A lone tryptophan stands out among the many arginines and lysines of this site on a high mobility group protein from Anaeramoeba flamelloides. The binder is a helical miniprotein of 87 residues. None of these designs has been made or assayed, so every structure and binding effect is computed.

Target sequence: MDTNNQRPITRRRKDPNAPKRNLSAYFFYVREQRTNVQRENPELKISEISRLIAQGWKNLSETERGPYHSLANEDKIRYKKEMEEYQKTKEMK

Starting binder: SSSEEDLIEELKEAADAGEEEIAKPKDPRDAIEEAENVIEGAKDLVRRYGIYSARVQFYLRQFEIRLRRALKRAIERLEEAEARAAQ

Backbone model:
């Protein structure tokens, strides 16, 4: 069954081939810390783990946040490169 | 469900962090980019949980509204600072 007839790419729907936008530094911090905080606190619910991670972020200095801003910048570079390729493909149509 | 509540709590915490980060840039264009990246992070979080209930979609919409308001305030503060410096 051809699904293009039910979800045509030319409608208001998001293009599934478009690159995912880059993420801010906080989300890279959360991804890195989730495993560690869960391991250190195996009895806590996920929401309690999330609060501990969020509190940890609030307590970081700008210097300590630097590595996560670096990860976010790397992701921005990835996004820009992928968008360039996506736009070239779109223009050839 | 408890997974839905976990997701909603994470969204609230991400909004707090996002408001803080949106207020830091000294260039309005950088503040705009940060807001878009924070909102994408929230959408990514919802995708990772895979929960698209009406309640989750409501909180995601409230997240976007909250962050765009924070962006507006950040831009207004930058414009006021420029106006004072130009007196």
């Amino acid at each position: 069954m051809d699904t293009n007839n039910q979800r045509p790419i030319t409608r208001r729907r998001k293009d599934p081939n478009a690159p995912k936008r880059n993420l801010s530094a906080y989300f890279f911090y959360v991804r890195e810390q989730r495993t560690n905080v869960q391991r250190e606190n195996p009895e806590l619910k996920i929401s309690e783990i999330s609060r501990l991670i969020a509190q940890g972020w609030k307590n970081l200095s700008e210097t300590e946040r630097g590595p996560y801003h670096s990860l976010a910048n790397e992701d921005k570079i990835r996004y820009k490169k992928e968008m360039e390729e996506y736009q070239k493909t779109k223009e050839m149509k | 469900s408890s997974s839905e509540e976990d997701l909603i709590e994470e969204l609230k915490e991400a909004a707090d962090a996002g408001e803080e980060e949106i207020a830091k840039p000294k260039d309005p264009r950088d503040a705009i980019e940060e807001a878009e990246n924070v909102i994408e992070g929230a959408k990514d979080l919802v995708r990772r949980y895979g929960i698209y209930s009406a309640r989750v979609q409501f909180y995601l919409r409230q997240f976007e509204i909250r962050l765009r308001r924070a962006l507006k305030r950040a831009i207004e503060r930058l414009e006021e600072a420029e106006a004072r410096a130009a007196q």

Each mutant carries one replacement in the current lead, initially the starting binder, and is compared with it.

Binder Arg47, in helix 2, rests against target Lys20. Could R47W weaken the interaction?

Prediction: Yes, it likely weakens it greatly. The tryptophan only grazes target Arg12, and binder Glu13 loses its hold on target Ser50 and Arg51. A rigid ring may fit poorly where a flexible chain lay, shifting the binder.

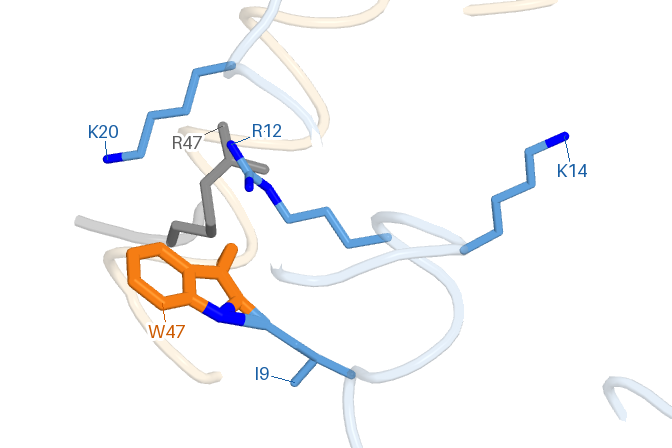
R47W near target Arg12 and Lys20, with the old side chain gray, the new one orange and target residues blue. Here and below, any dashes link polar atoms that lie close in one sampled model; the text counts only contacts that most of the models share.

Binder Glu40, in helix 2, lies against target loop residues Arg21 and Leu23. Would E40Y help or hurt?

Prediction: It should help, and this mutant becomes the current lead. Tyrosine keeps both partners, and its broad ring probably covers leucine and the arginine's hydrocarbon stem better. That seems to outweigh losing binder Glu10's hydrogen bond to target Ser50 and binder Asn37's contact with Leu23.

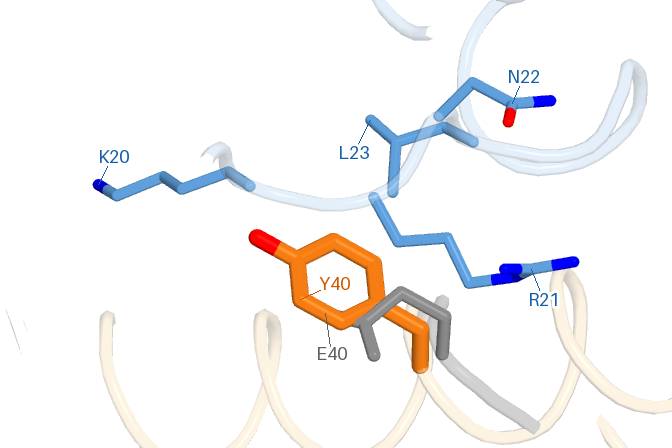
E40Y beside target Arg21 and Leu23.

Binder Tyr40 now covers target Arg21 and Leu23. Does binding rise after Y40D?

Prediction: No, it falls sharply, and the binder has no reliable modelled placement. Aspartate, short and charged, is probably a poor substitute for the ring's surface.

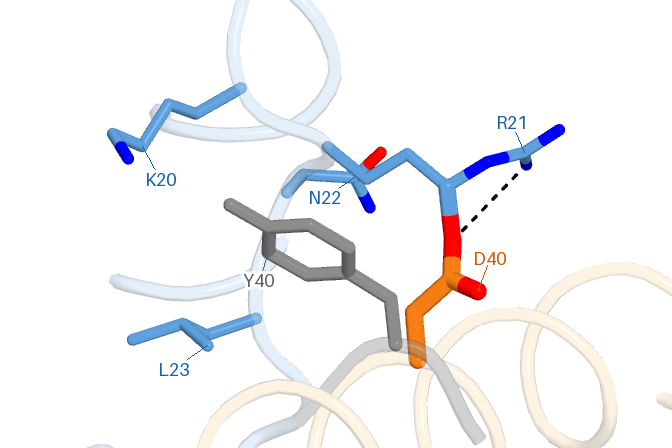
Y40D with target Arg21 and Leu23.

What affinity change is expected for Y40H, which puts a different ring against target Arg21 and Leu23?

Prediction: A decrease. Histidine keeps Arg21 but misses Leu23, and binder Glu13 slips off target Ser50 and Arg51. This smaller, more polar ring seems unable to span the patch.

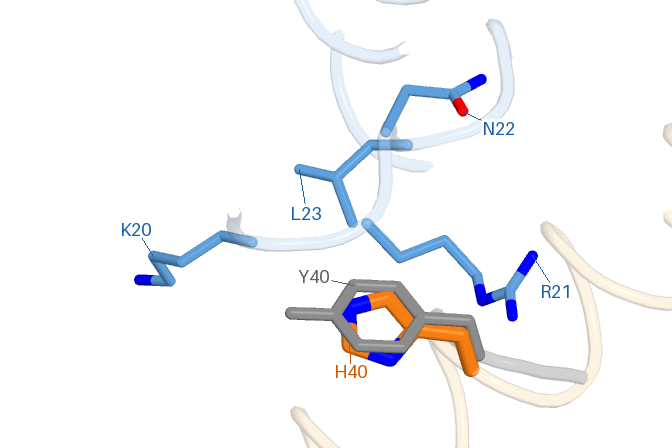
Y40H next to target Arg21 and Leu23.

Binder Ala17, in helix 1, sits against target Tyr26. True or false: A17R would boost affinity?

Prediction: False; affinity drops steeply, and no dependable binding arrangement emerges. A long, positive side chain probably cannot fit where a methyl group meets the target's aromatic surface.

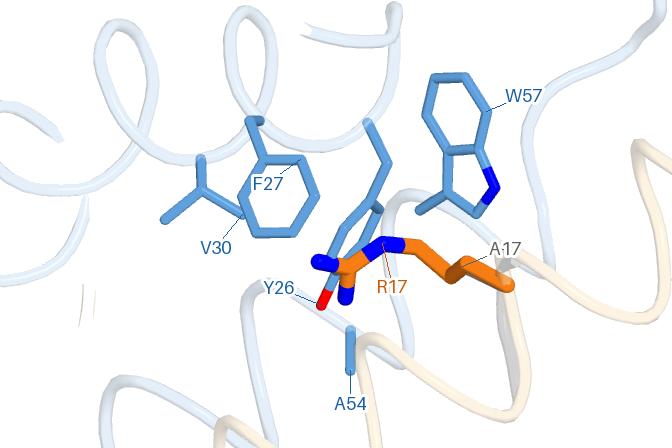
A17R laid onto the current lead's pose, among target Tyr26, Phe27 and Trp57.

Binder Glu13, in helix 1, touches target Ser50, Arg51 and Ala54 and hydrogen-bonds to the Arg51 backbone. Could E13Y weaken the interaction?

Prediction: Unlikely; it should strengthen it, and E13Y joins E40Y in the current lead. Tyrosine meets the same residues without the hydrogen bond, so a ring may suit this shallow surface better than a carboxylate. The gain comes despite lost contacts from binder Asp6, Glu9 and Asp16 to target Ser47, Arg51 and Lys58, respectively.

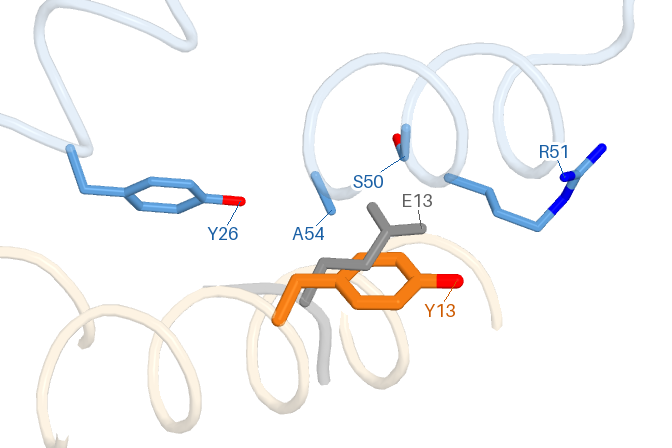
E13Y against target Ser50, Arg51 and Ala54.

In this lead, binder Tyr40 touches target Lys20, Arg21 and Leu23. Would Y40D help or hurt here?

Prediction: It should hurt badly. Aspartate forms a salt bridge with Arg21 but leaves Lys20 and Leu23. Binder Asn37 gains a hydrogen bond to target Asn22, while binder Asp44 loses its salt bridge to target Arg31. Charge pairing apparently cannot replace the ring's coverage.

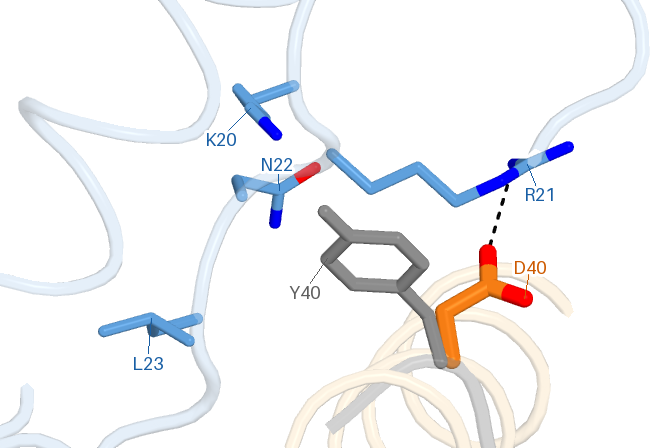
Y40D beside target Lys20, Arg21 and Leu23.

Binder Leu78, in helix 3, has no lasting contact with the target. Does binding rise after L78I?

Prediction: No, it stays flat. Isoleucine makes no lasting contact either, and such a conservative replacement probably leaves the fold intact. The current lead keeps leucine.

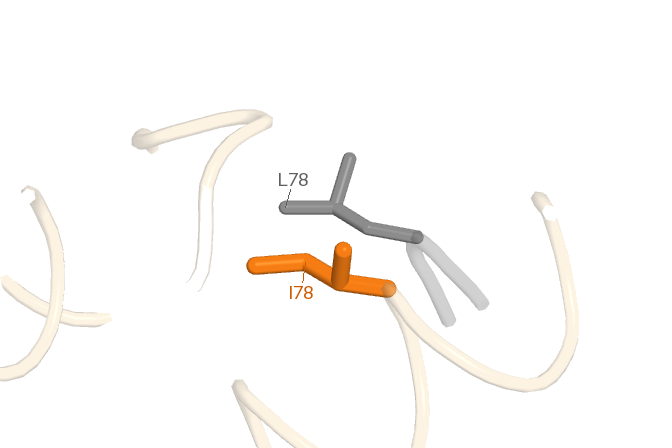
L78I, with no target residue close enough to draw.

Binder Glu33, in helix 2, leans on target Lys76 and forms a salt bridge with it. What affinity change is expected for E33D?

Prediction: None to speak of, so Glu33 stays. Aspartate gives up the close packing but pairs with both Lys76 and target Arg21. Negative charge may matter more than length here.

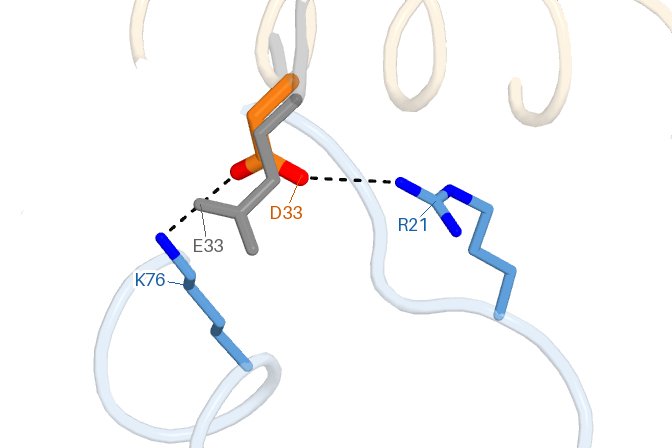
E33D with target Arg21 and Lys76.

Binder Ile51 sits in a loop, without steady contact with the target. True or false: I51V would boost affinity?

Prediction: False; affinity stays level and the lead is unchanged. Valine also stays clear of the target, so trimming one carbon likely matters little.

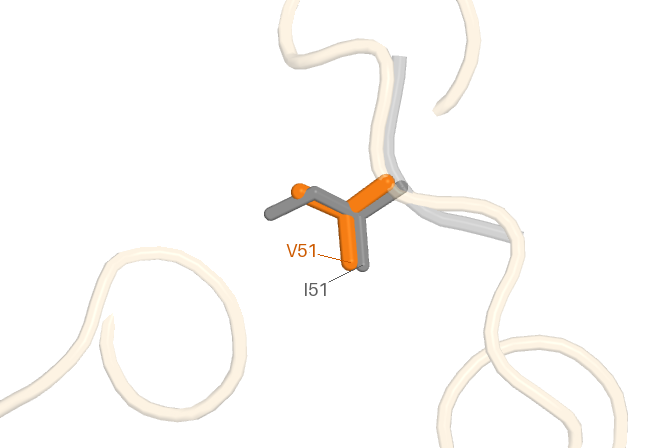
I51V, with no target residue near enough to show.

Could Y40Q, replacing the binder ring that covers target Lys20, Arg21 and Leu23, weaken the interaction?

Prediction: Yes, probably by a wide margin. Glutamine retains only Arg21, and the salt bridge from binder Asp44 to target Arg31 disappears. As with aspartate and histidine, leaving Leu23 uncovered may be part of the cost.

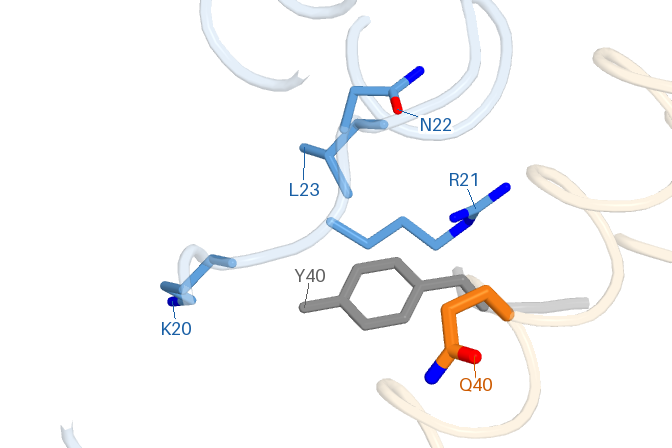
Y40Q near target Lys20, Arg21 and Leu23.

Binder Asn37, in helix 2, hydrogen-bonds to target Arg21. Would N37A help or hurt?

Prediction: It should help, and N37A joins both tyrosines in the current lead. Alanine gives up the hydrogen bond and nestles against target Asn22 and Ser24. Its small size plausibly lets the helix settle more snugly on the loop.

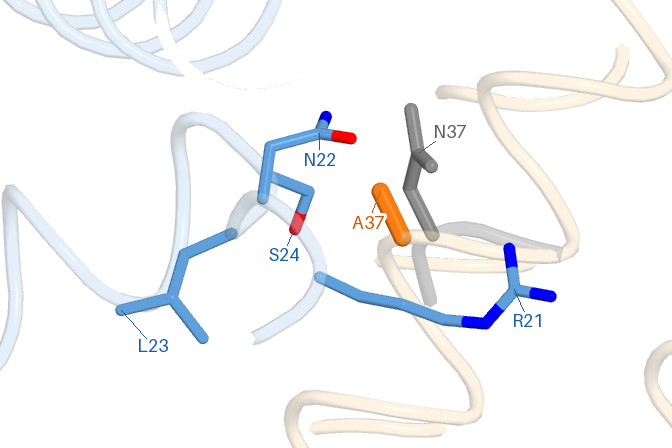
N37A beside target Arg21, Asn22 and Ser24.

Binder Asp16, in helix 1, now just brushes target Lys58. Does binding rise after D16Y?

Prediction: No, it holds steady, and Asp16 remains. Tyrosine does lie against Lys58, but touching a flexible, exposed lysine probably adds little.

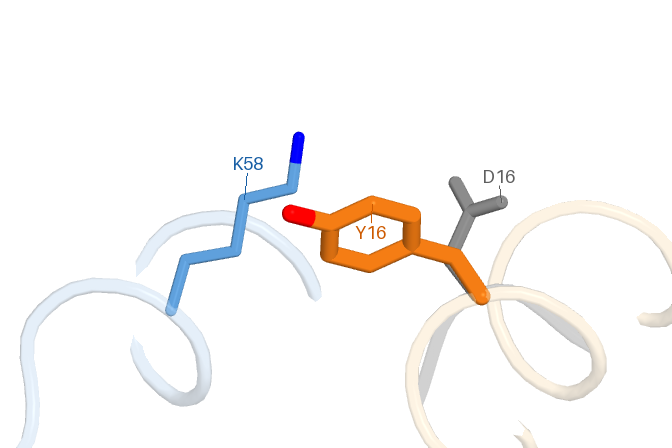
D16Y next to target Lys58.

Binder Ala37 fits against target Asn22 and Ser24. What affinity change is expected for A37L?

Prediction: A large decrease. Leucine keeps Asn22 but loses Ser24, while binder Glu33 moves against target Lys76 and drops a salt bridge to target Lys80. Since alanine also outdoes asparagine, space here looks tight.

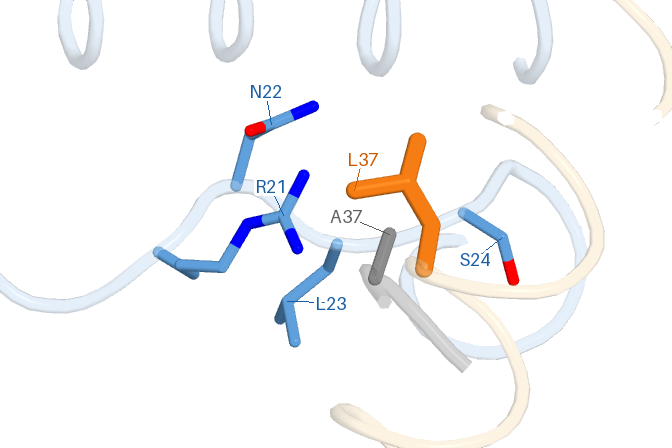
A37L with target Asn22 and Ser24.

Binder Tyr13 rests on target Ser50, Arg51 and Ala54. True or false: Y13H would boost affinity?

Prediction: False; affinity is about the same, and tyrosine stays. Histidine keeps Ser50 and Ala54 without reaching Arg51, suggesting that a ring over those small residues is enough.

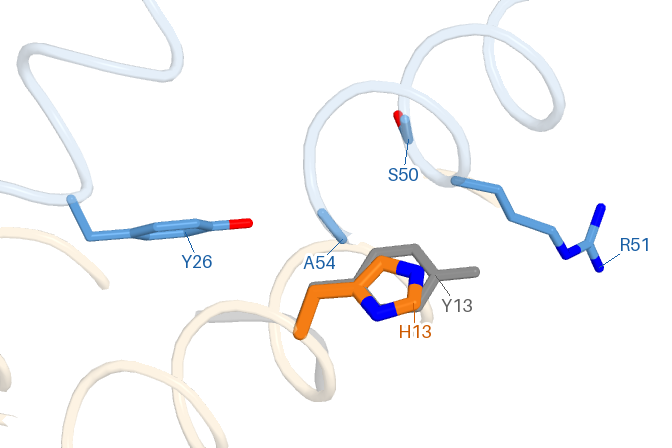
Y13H against target Ser50, Arg51 and Ala54.

Binder Tyr49, in helix 2, skims target Ile46. Could Y49H weaken the interaction?

Prediction: Unlikely; it should stay similar, leaving the lead as it is. Histidine makes no steady contact, and binder Glu10 comes off target Ser50. Both lost contacts appear marginal.

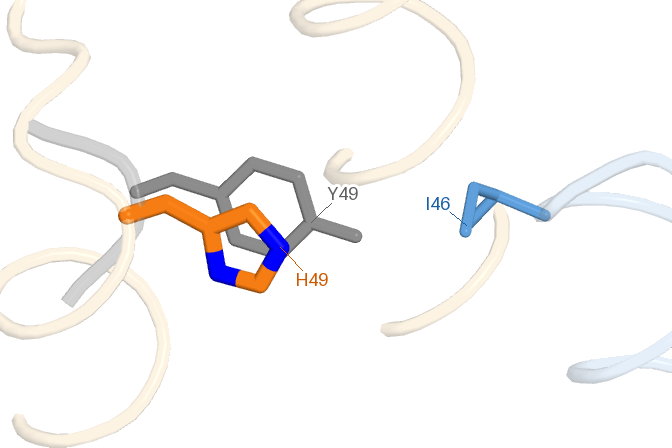
Y49H near target Ile46.

Binder Lys24, in helix 1, lies against target Glu62 in a salt bridge, close to the like charge of target Arg65. Would K24R help or hurt?

Prediction: Neither, really, so Lys24 stays. Arginine keeps the bridge and touches target His69. Binder Glu10 and Glu34 gain hydrogen bonds to target Ser50 and Ser24, respectively, while binder Glu21 moves away from both Glu62 and its partner Arg65. These shifts may cancel out.

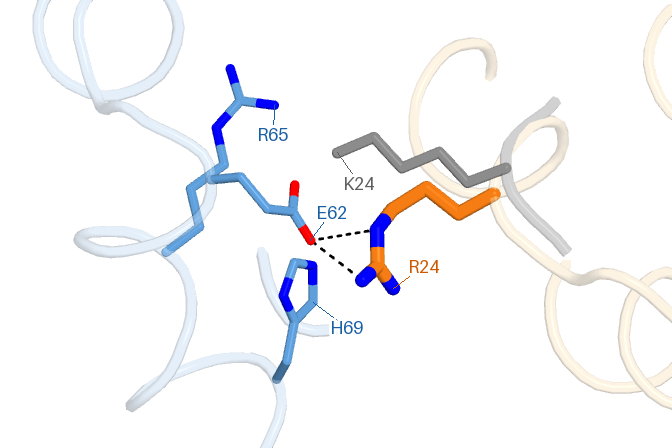
K24R among target Glu62, Arg65 and His69.

Binder Glu21, in helix 1, touches target Trp57, pairs with Arg65 and hydrogen-bonds to His69, though it sits near the target's acidic Glu62. Does binding rise after E21K?

Prediction: No, it falls. Lysine merely rests on His69, and binder Lys24 no longer lies against Glu62. Reversing the charge likely costs more at Arg65 than it relieves at Glu62.

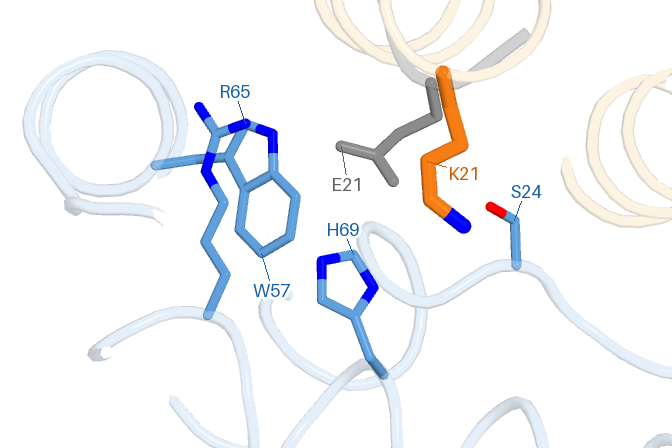
E21K with target Trp57, Arg65 and His69.

Binder Ala42, in helix 2, has only a glancing contact with target Phe27. What affinity change is expected for A42I?

Prediction: Essentially none, and alanine stays. Isoleucine also just grazes Phe27, so its bulk probably adds little useful surface. Binder Asp44 loses its salt bridge to target Arg31 without evident cost.

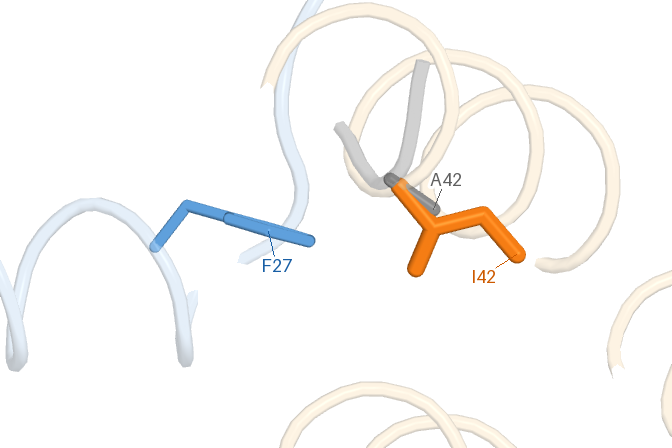
A42I beside target Phe27.

The best design overall combines E40Y, E13Y and N37A. It is predicted to bind far better than the starting binder, with a confidently modelled interface.

Final binder: SSSEEDLIEELKYAADAGEEEIAKPKDPRDAIEEAEAVIYGAKDLVRRYGIYSARVQFYLRQFEIRLRRALKRAIERLEEAEARAAQ

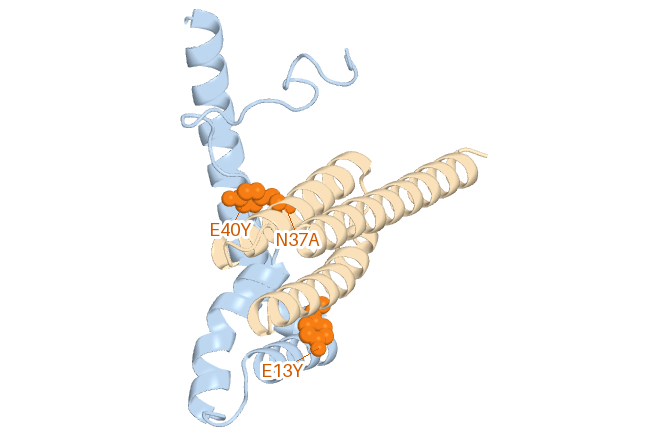
The final complex, with the target pale blue, the binder pale orange and side chains that differ from the start as orange spheres.

For this target, the predictions favor two binder helices that pair well-placed rings with small side chains. Position 40 does best with tyrosine across target Arg21 and Leu23. Position 13 takes tyrosine or histidine over target Ser50 and Ala54. Alanine suits position 37, against target Asn22 and Ser24, and position 17, against target Tyr26; binder Ala14 also meets Tyr26 and Phe27, though it is never varied.

Around these, the models favor an acid at binder position 21, beside target Trp57 and Arg65, and accept either acid at 33 and either lysine or arginine at 24. Binder Glu10, Glu20, Glu36 and Asp44 add salt bridges whose individual worth is not isolated.

The predictions argue against leucine at 37, arginine at 17, lysine at 21, tryptophan at 47, and smaller polar side chains at 40, even one that forms a salt bridge. The replacements tried at 16, 42, 49, 51 and 78, on the fringe of the interface or outside it, offer no expected gain.